# A minibinder for threonylcarbamoyl-AMP synthase

A proline set in a helix, with leucines, a tyrosine and charged loops nearby, marks this site on the target, bacterial threonylcarbamoyl-AMP synthase. All structures and effects on binding here are computed, not measured.

Target: MHLRLLAVNRLLERGGLIAYPTEAVFGLGCDPLNGEAVQRLLHLKGRSQGKGVILLAGRIDLLLPYLAATATQLDQALATWPGPVTWVLPCRRDVPAWLTGGRGTLAVRVTDHPLAARLSNDFGDALVSTSANRSGSRPALTATEARWRLGGRVDHVVHGDTGGRGRPTEIRDGTTGGILRH

Starting 92-residue binder: SADEELRDEMRDLLREILPDGEARDELEEELEIAMREGDEEAFERFARLVFRVVAANRSDDPPSNPLQAAFKAVRRMRKIFRRWRDEKRRDR

This is the structural model for those sequences.
């Protein structure tokens, strides 16, 4: 049992913000069902609430309660997961607007990054995921860089390496199958 | 008795999000099945049923977000289930 992961889990439960490694870059994360935590995260980043957020999970079962995708849409996404592809899929109507940006869809990913997957699995829900940077700056690629850029504004920087991609992951539209590039 | 306390805690969480009735009784039975099977997949089947029942129950109610409450309750139940499973795997 990794004692630092238990402490991170409790931090997330209390609405804490973390920076943590993902496939390409460090991401910012928090409990998706804590609106105040999500608002803090968006404010830190300088990101509009209208853009919504990505939910990252270690297993599809942690995303299914948020989704209202058809079997065909879900099968397309599952063919790329676990992996570094984010899909925008129809969501249940009661998913909080701070996650969807007021739309009927939600950006989701089942990650193959071992540490990110474990963080989500140990927490027992998806995590909010967005690149670890202020808007207009390049994302942090190391824990040291994340700590230097954001350490006073997040509650914890999880130590670990990214998956080595160096750039944010691909985003696809679950309705059209088209690439959204963000 | 530790097992009984963990079961009671999870039942209390269900009772926080669903009214007394047949649907809740069926979910309590499904929880017992998941505990008997003892693996993560069994719990996640139970959790999916919880979300389906909660979604069906809220068509006329304008108050707080019952689905958000259900997500929180299921997350807490998952942690209890994992703790119970881990203790079950250890020798005494």
């Amino acid at each position: 049992m990794h004692l630092r992961l238990l402490a991170v889990n409790r931090l997330l439960e209390r609405g804490g913000l973390i920076a943590y490694p993902t496939e390409a870059v460090f991401g910012l994360g928090c409990d998706p069902l804590n609106g105040e935590a999500v608002q803090r995260l968006l404010h830190l980043k300088g990101r509009s609430q209208g853009k919504g957020v990505i939910l990252l999970a270690g297993r599809i079962d942690l995303l299914l309660p948020y989704l209202a995708a058809t079997a065909t849409q879900l099968d397309q996404a599952l063919a790329t997961w676990p992996g570094p592809v984010t899909w925008v899929l129809p969501c249940r109507r009661d998913v909080p607007a701070w996650l969807t940006g007021g739309r009927g869809t939600l950006a989701v990913r089942v990650t193959d990054h071992p540490l990110a997957a474990r963080l989500s699995n140990d927490f027992g829900d998806a995590l909010v995921s967005t690149s670890a940077n202020r808007s207009g700056s390049r994302p942090a690629l190391t824990a040291t860089e994340a700590r230097w850029r954001l350490g006073g504004r997040v509650d914890h920087v999880v130590h670990g390496d990214t998956g080595g991609r160096g750039r944010p992951t691909e985003i696809r539209d679950g309705t059209t199958g088209g690439i959204l590039r963000h | 008795s530790a097992d009984e306390e963990l079961r009671d805690e999870m039942r209390d969480l269900l009772r926080e999000i669903l009214p007394d009735g047949e649907a809740r009784d069926e979910l309590e039975e499904e929880l017992e099945i998941a505990m008997r099977e003892g693996d993560e997949e069994a719990f996640e089947r139970f959790a999916r049923l919880v979300f389906r029942v909660v979604a069906a129950n809220r068509s006329d109610d304008p108050p707080s977000n019952p689905l958000q409450a259900a997500f929180k309750a299921v997350r807490r139940m998952r942690k209890i289930f994992r703790r119970w499973r881990d203790e079950k795997r250890r020798d005494r």

Each step makes substitutions in the baseline, the best binder so far.

## Step 1: F51M, L67Y, Q68E, R75E

Q: Binder F51 touches target P65, L67 target R92 and D94, and Q68 target L33 and W98; R75 pairs with target D31 and D125. Is predicted binding worse or better with these substitutions?

A: Worse, with no reliable placement. Glutamate facing two aspartates may be repelled, though no substitution is isolated.

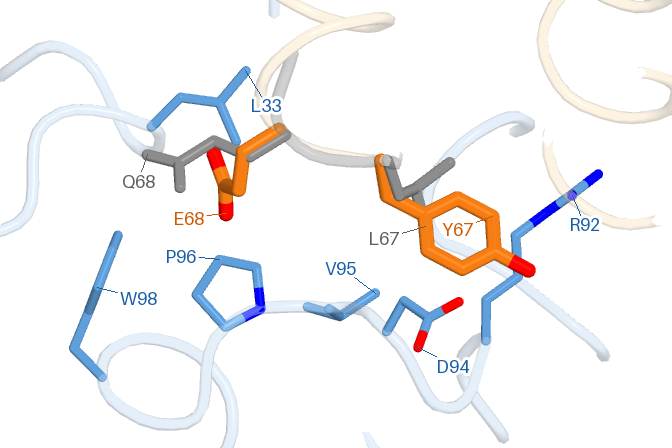
L67Y and Q68E overlaid on the baseline pose, with old side chains gray, new ones orange, and target residues, including L33 and D94, blue. In every panel, a dashed line is a polar contact in that particular model; the text follows the consensus of the predictions, so the two can differ.

## Step 2: R48Y, R82H

Q: Binder R48 forms a salt bridge with target D61, and R82 hydrogen-bonds to target N121's backbone. Is the variant predicted to outperform the baseline?

A: No, it underperforms, and its position is uncertain. Losing the salt bridge may contribute.

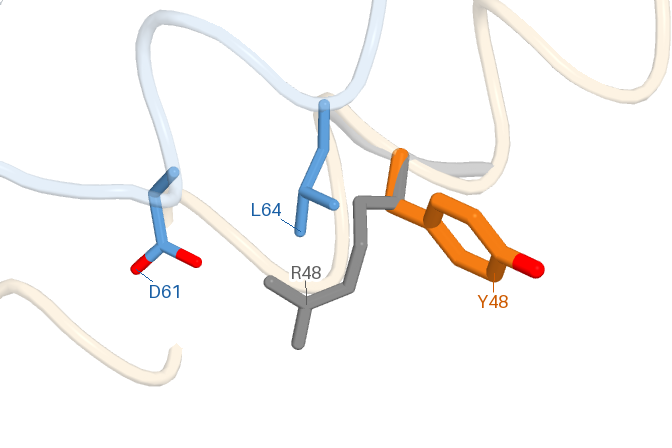
R48Y overlaid on the baseline pose near target D61 and L64.

## Step 3: F71K

Q: Binder F71, in helix 4, rests against target L33, P65 and Y66. Which is predicted to bind more strongly, F71K or the baseline?

A: The baseline. The variant finds no convincing fit, probably because this nonpolar patch accommodates a charge poorly.

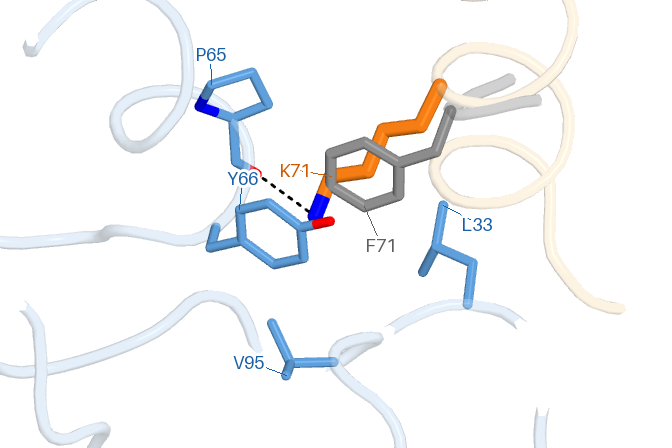
F71K beside target L33, P65 and Y66.

## Step 4: R75V, R82H

Q: Binder R75 bridges target D31 and D125, while R82 bonds to target N121's backbone. What affinity change is expected?

A: A decrease, with docking unresolved. Short, neutral valine cannot make arginine's salt bridges, although R82H may share responsibility.

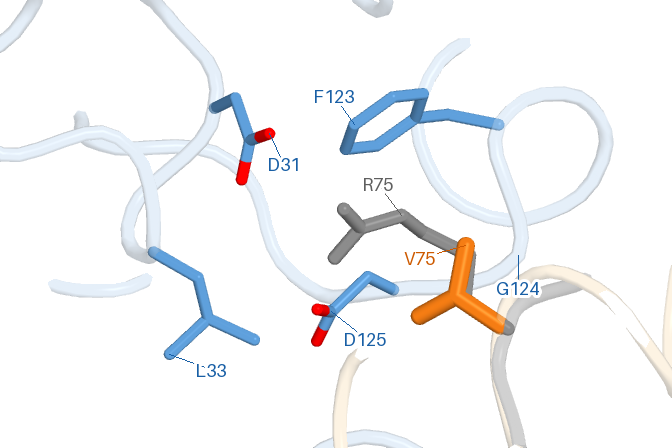
R75V overlaid on the baseline pose near target D31 and D125.

## Step 5: F51Y, A55I

Q: In binder helix 3, F51 lies against target P65 and A55 grazes target R92. Does the variant show enhanced predicted affinity?

A: No, diminished, and its placement is unclear. The added hydroxyl or the bulkier isoleucine might crowd the interface.

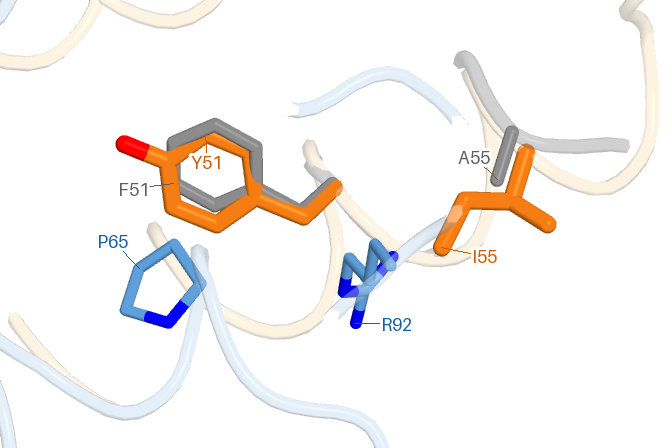
F51Y and A55I overlaid on the baseline pose near target P65 and R92.

## Step 6: R58E, K79A

Q: Binder loop residue R58 pairs with target D94, and K79 in helix 4 with target E13. Is modelled binding worse or better after these substitutions?

A: Neither; about unchanged, so the baseline stays. Neither new residue holds a contact, suggesting that both salt bridges are dispensable.

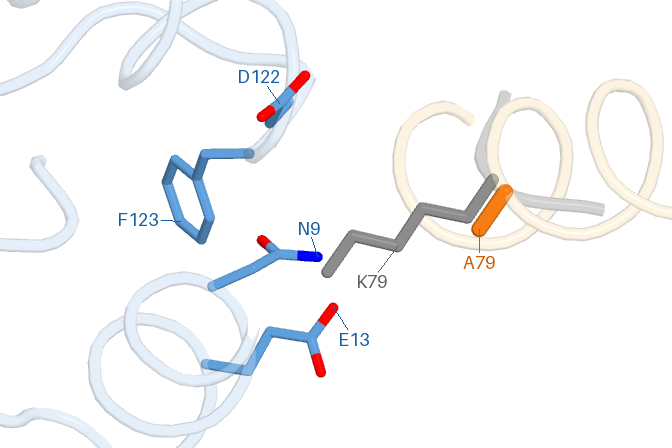
K79A near target E13 and F123.

## Step 7: E40G, E44K, F71W, R78Q

Q: Binder E40 and E44 pair with target R59, F71 covers the target's P65 patch, and R78 meets target L62 and G124. Is the variant expected to outperform the baseline?

A: No, it underperforms, without a dependable pose. Removing both acids facing target R59 could hurt, as could tryptophan's bulk.

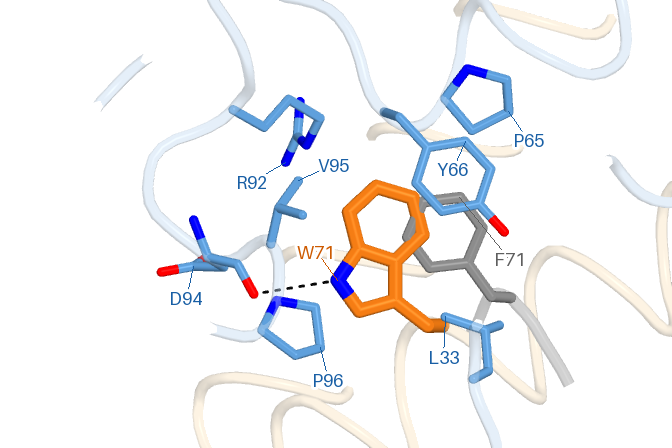
F71W beside target L33, P65 and Y66.

## Step 8: E40R, A55L

Q: Binder E40 pairs with target R59, while A55 just reaches target R92. Which ranks higher in predicted binding, variant or baseline?

A: The baseline. The variant's docking is uncertain; arginine facing arginine plausibly turns attraction into repulsion, though leucine may also interfere.

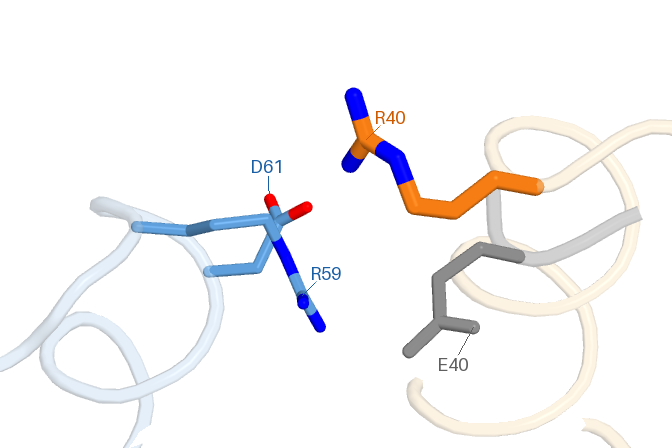
E40R near target R59 and D61.

## Step 9: F51R, R58A, R78S, K79V

Q: Binder F51, R58, R78 and K79 touch target P65, D94, L62 and E13, respectively. What is the expected affinity change?

A: A decrease, with no trustworthy pose. Since step 6 tolerates changes at 58 and 79, lost packing at 51 or 78 seems the likelier cause.

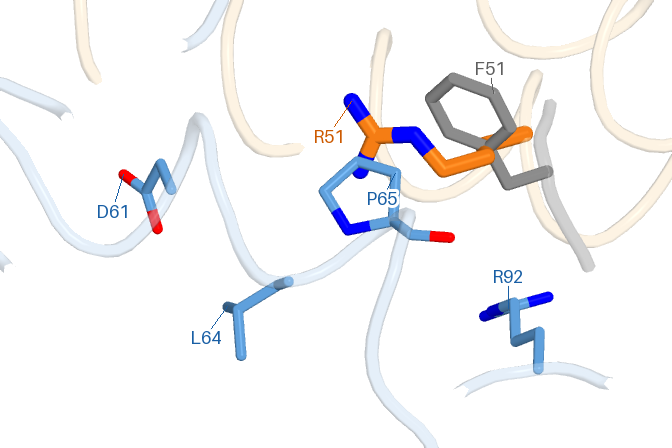
F51R overlaid on the baseline pose near target P65 and R92.

## Step 10: Q68V

Q: Binder Q68, in helix 4, hydrogen-bonds to target L33's backbone and touches target W98. Does Q68V enhance predicted affinity?

A: Yes, and it becomes the baseline. Valine nestles against target L33 and P96, suggesting that compact nonpolar packing is worth more here than the hydrogen bond.

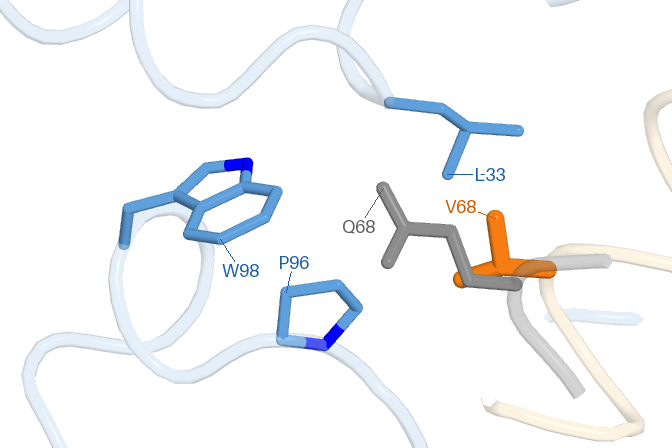
Q68V beside target L33, P96 and W98.

## Step 11: E40R, V68L, K79R, R82L

Q: Binder E40 now only brushes target R59, V68 meets target L33 and P96, K79 target E13, and R82 target N121. Is predicted binding worse or better with these substitutions?

A: Worse, with placement unresolved. Repulsion from target R59 or an oversized leucine at binder position 68 could be responsible.

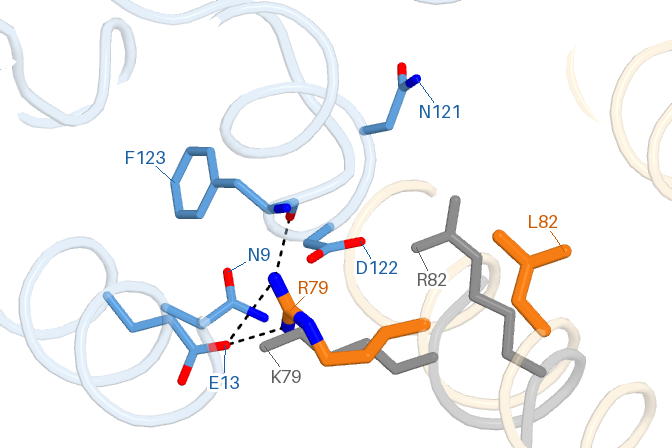
K79R and R82L near target E13 and N121.

## Step 12: V54G

Q: Binder V54, in helix 3, has no persistent target contact. Is V54G predicted to outperform the baseline?

A: No, they perform about alike, and valine stays. Glycine also holds no contact, which probably explains the tolerance.

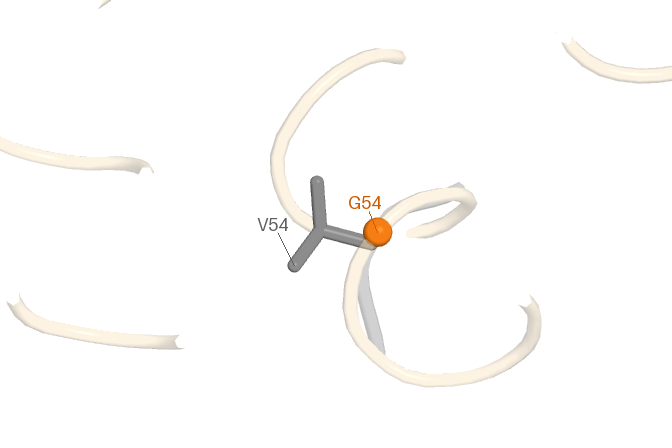
V54G, with no target residue close enough to draw.

## Step 13: F71M, K79Q

Q: Binder F71 sits on target L33, P65 and Y66, and K79 pairs with target E13. Which is modelled to bind more strongly, variant or baseline?

A: The variant appears far stronger and becomes the baseline. M71 covers the same patch, while Q79 hydrogen-bonds to target E13 and the backbone of target F123. Binder E40 and R78 gain packing against target R59 and L62, and binder R82 pairs with target D122. Flexible methionine and neutral glutamine may seat the helix better, but their contributions cannot be separated.

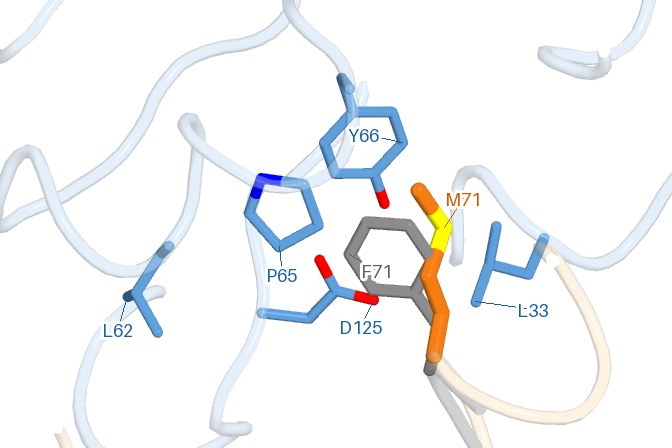
F71M beside target L33, P65 and Y66.

## Step 14: E32V, N57Q, R82V, R92Q

Q: Binder R82 engages target N121 and D122; binder E32 (helix 2), N57 and R92 (loops) lack lasting contacts. What affinity change is expected?

A: An increase, and all four substitutions carry forward. None of the new residues steadily touches the target, so contacts leave the gain unexplained.

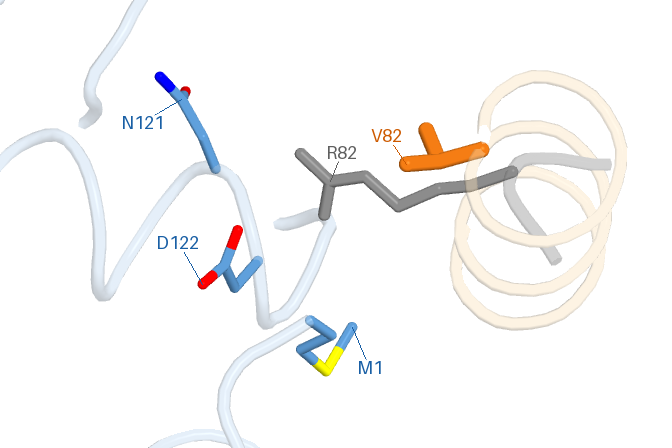
R82V near target N121 and D122.

## Step 15: N65A, L67F

Q: Binder loop residue N65 hydrogen-bonds to target D94's backbone, and L67 lies against target R92, D94 and V95. Does the variant show enhanced predicted affinity?

A: No, diminished. F67 additionally reaches target P65, Y66 and P96, and the neighbouring binder loop gains contacts, but A65 loses the hydrogen bond. That loss, or strain from the ring, may outweigh the extra packing.

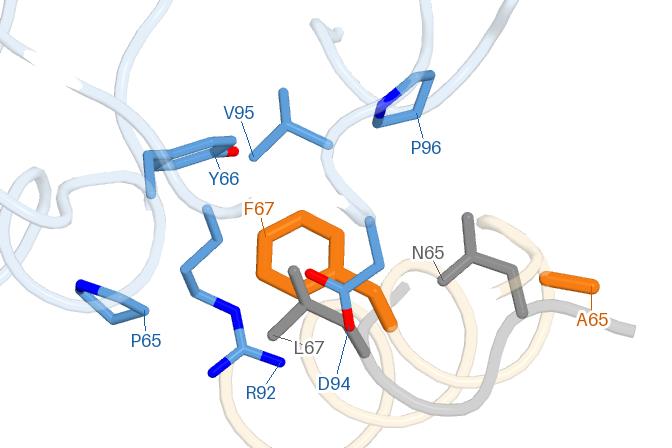
L67F and N65A near target P65, D94 and P96.

## Step 16: E40R, L67I, R75Y, R78P

Q: Binder E40 pairs with target R59, and R75 with target D31 and D125; binder L67 and R78 touch the target loops around D94 and G124. Is computed binding worse or better with these substitutions?

A: Far worse, with no credible pose. Lost salt bridges and a helix-disrupting proline are plausible causes.

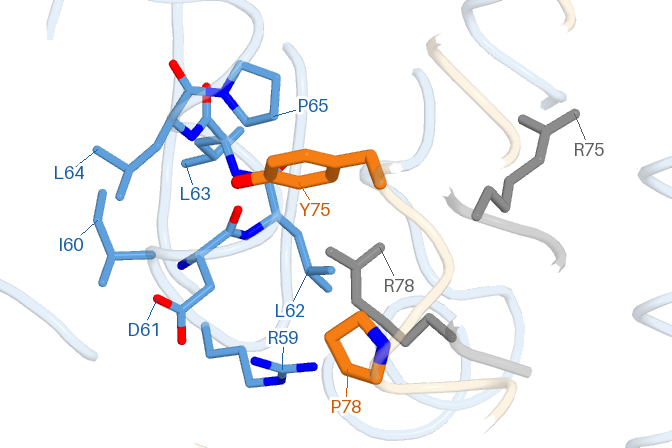
R75Y and R78P overlaid on the baseline pose, with target R59, L62 and P65.

## Step 17: E30R, D86E

Q: Neither binder E30 (helix 2) nor D86 (helix 4) maintains a target contact. Is the variant expected to outperform the baseline?

A: No, it underperforms. The replacements hold no contacts either, but binder M71 loses touch with target L33, hinting at an indirect shift.

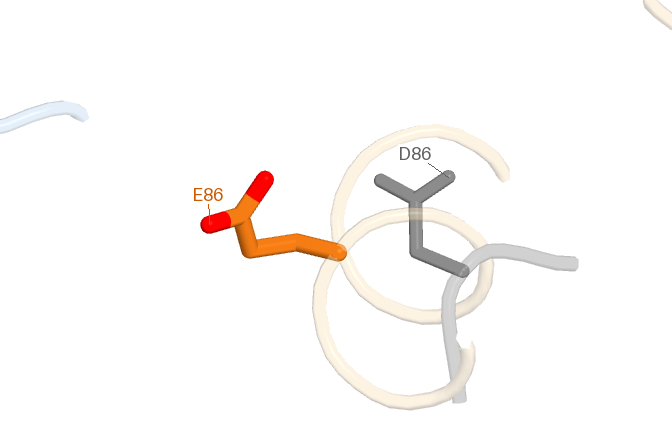
D86E, with no target residue within drawing range.

## Step 18: L67Y, R78Y

Q: Binder L67 meets target R92, D94 and V95; R78 touches target L62 and hydrogen-bonds to target G124's backbone. Which has the stronger predicted binding, variant or baseline?

A: The baseline. Y67 gains a hydrogen bond to target P65's backbone, but Y78 leans on target R59 and G124 without one, and binder E40 and E44 lose their packing against R59. The rings may disturb that charged cluster.

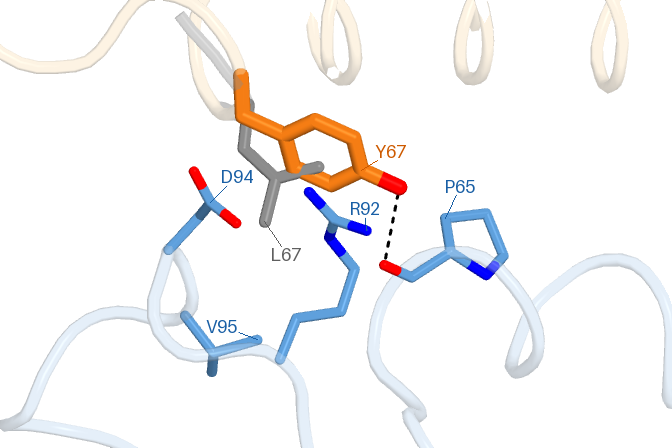
L67Y beside target P65, R92 and D94.

## What this target wants

The best design comes from step 14 and is predicted to bind far better than the start. It carries E32V, N57Q, Q68V, F71M, K79Q, R82V and R92Q.

Final sequence: SADEELRDEMRDLLREILPDGEARDELEEELVIAMREGDEEAFERFARLVFRVVAAQRSDDPPSNPLVAAMKAVRRMRQIFVRWRDEKRRDQ

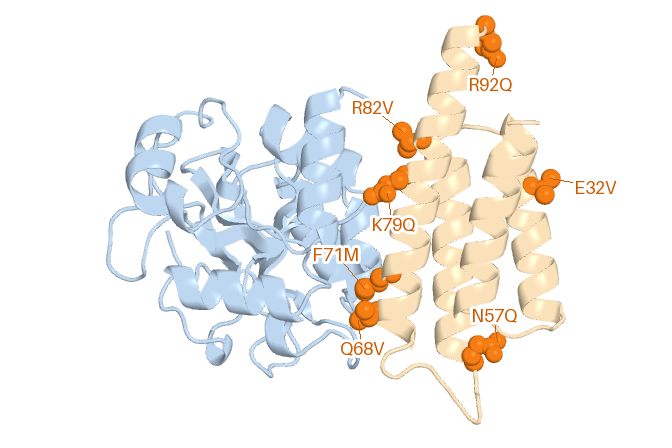
The final complex, target pale blue and binder pale orange, with side chains that differ from the start as orange spheres.

The predictions favor a nonpolar centre on the binder: F51 on target P65, leucine at 67 along the target's D94 loop, compact valine at 68 against target L33 and P96, and methionine at 71 over target L33, P65 and Y66. Methionine's support comes jointly with glutamine at 79, which hydrogen-bonds to target E13 and F123.

Around this centre, they favor complementary charges: binder E40 and E44 facing target R59, R48 facing target D61, and R75 bridging target D31 and D125. Binder N65 and R78 add hydrogen bonds to the target backbone.

They disfavor lysine at 71 and, judging from combined substitutions, reversed charges at 40, 44 or 75, aromatic rings at 67, and larger side chains at 55.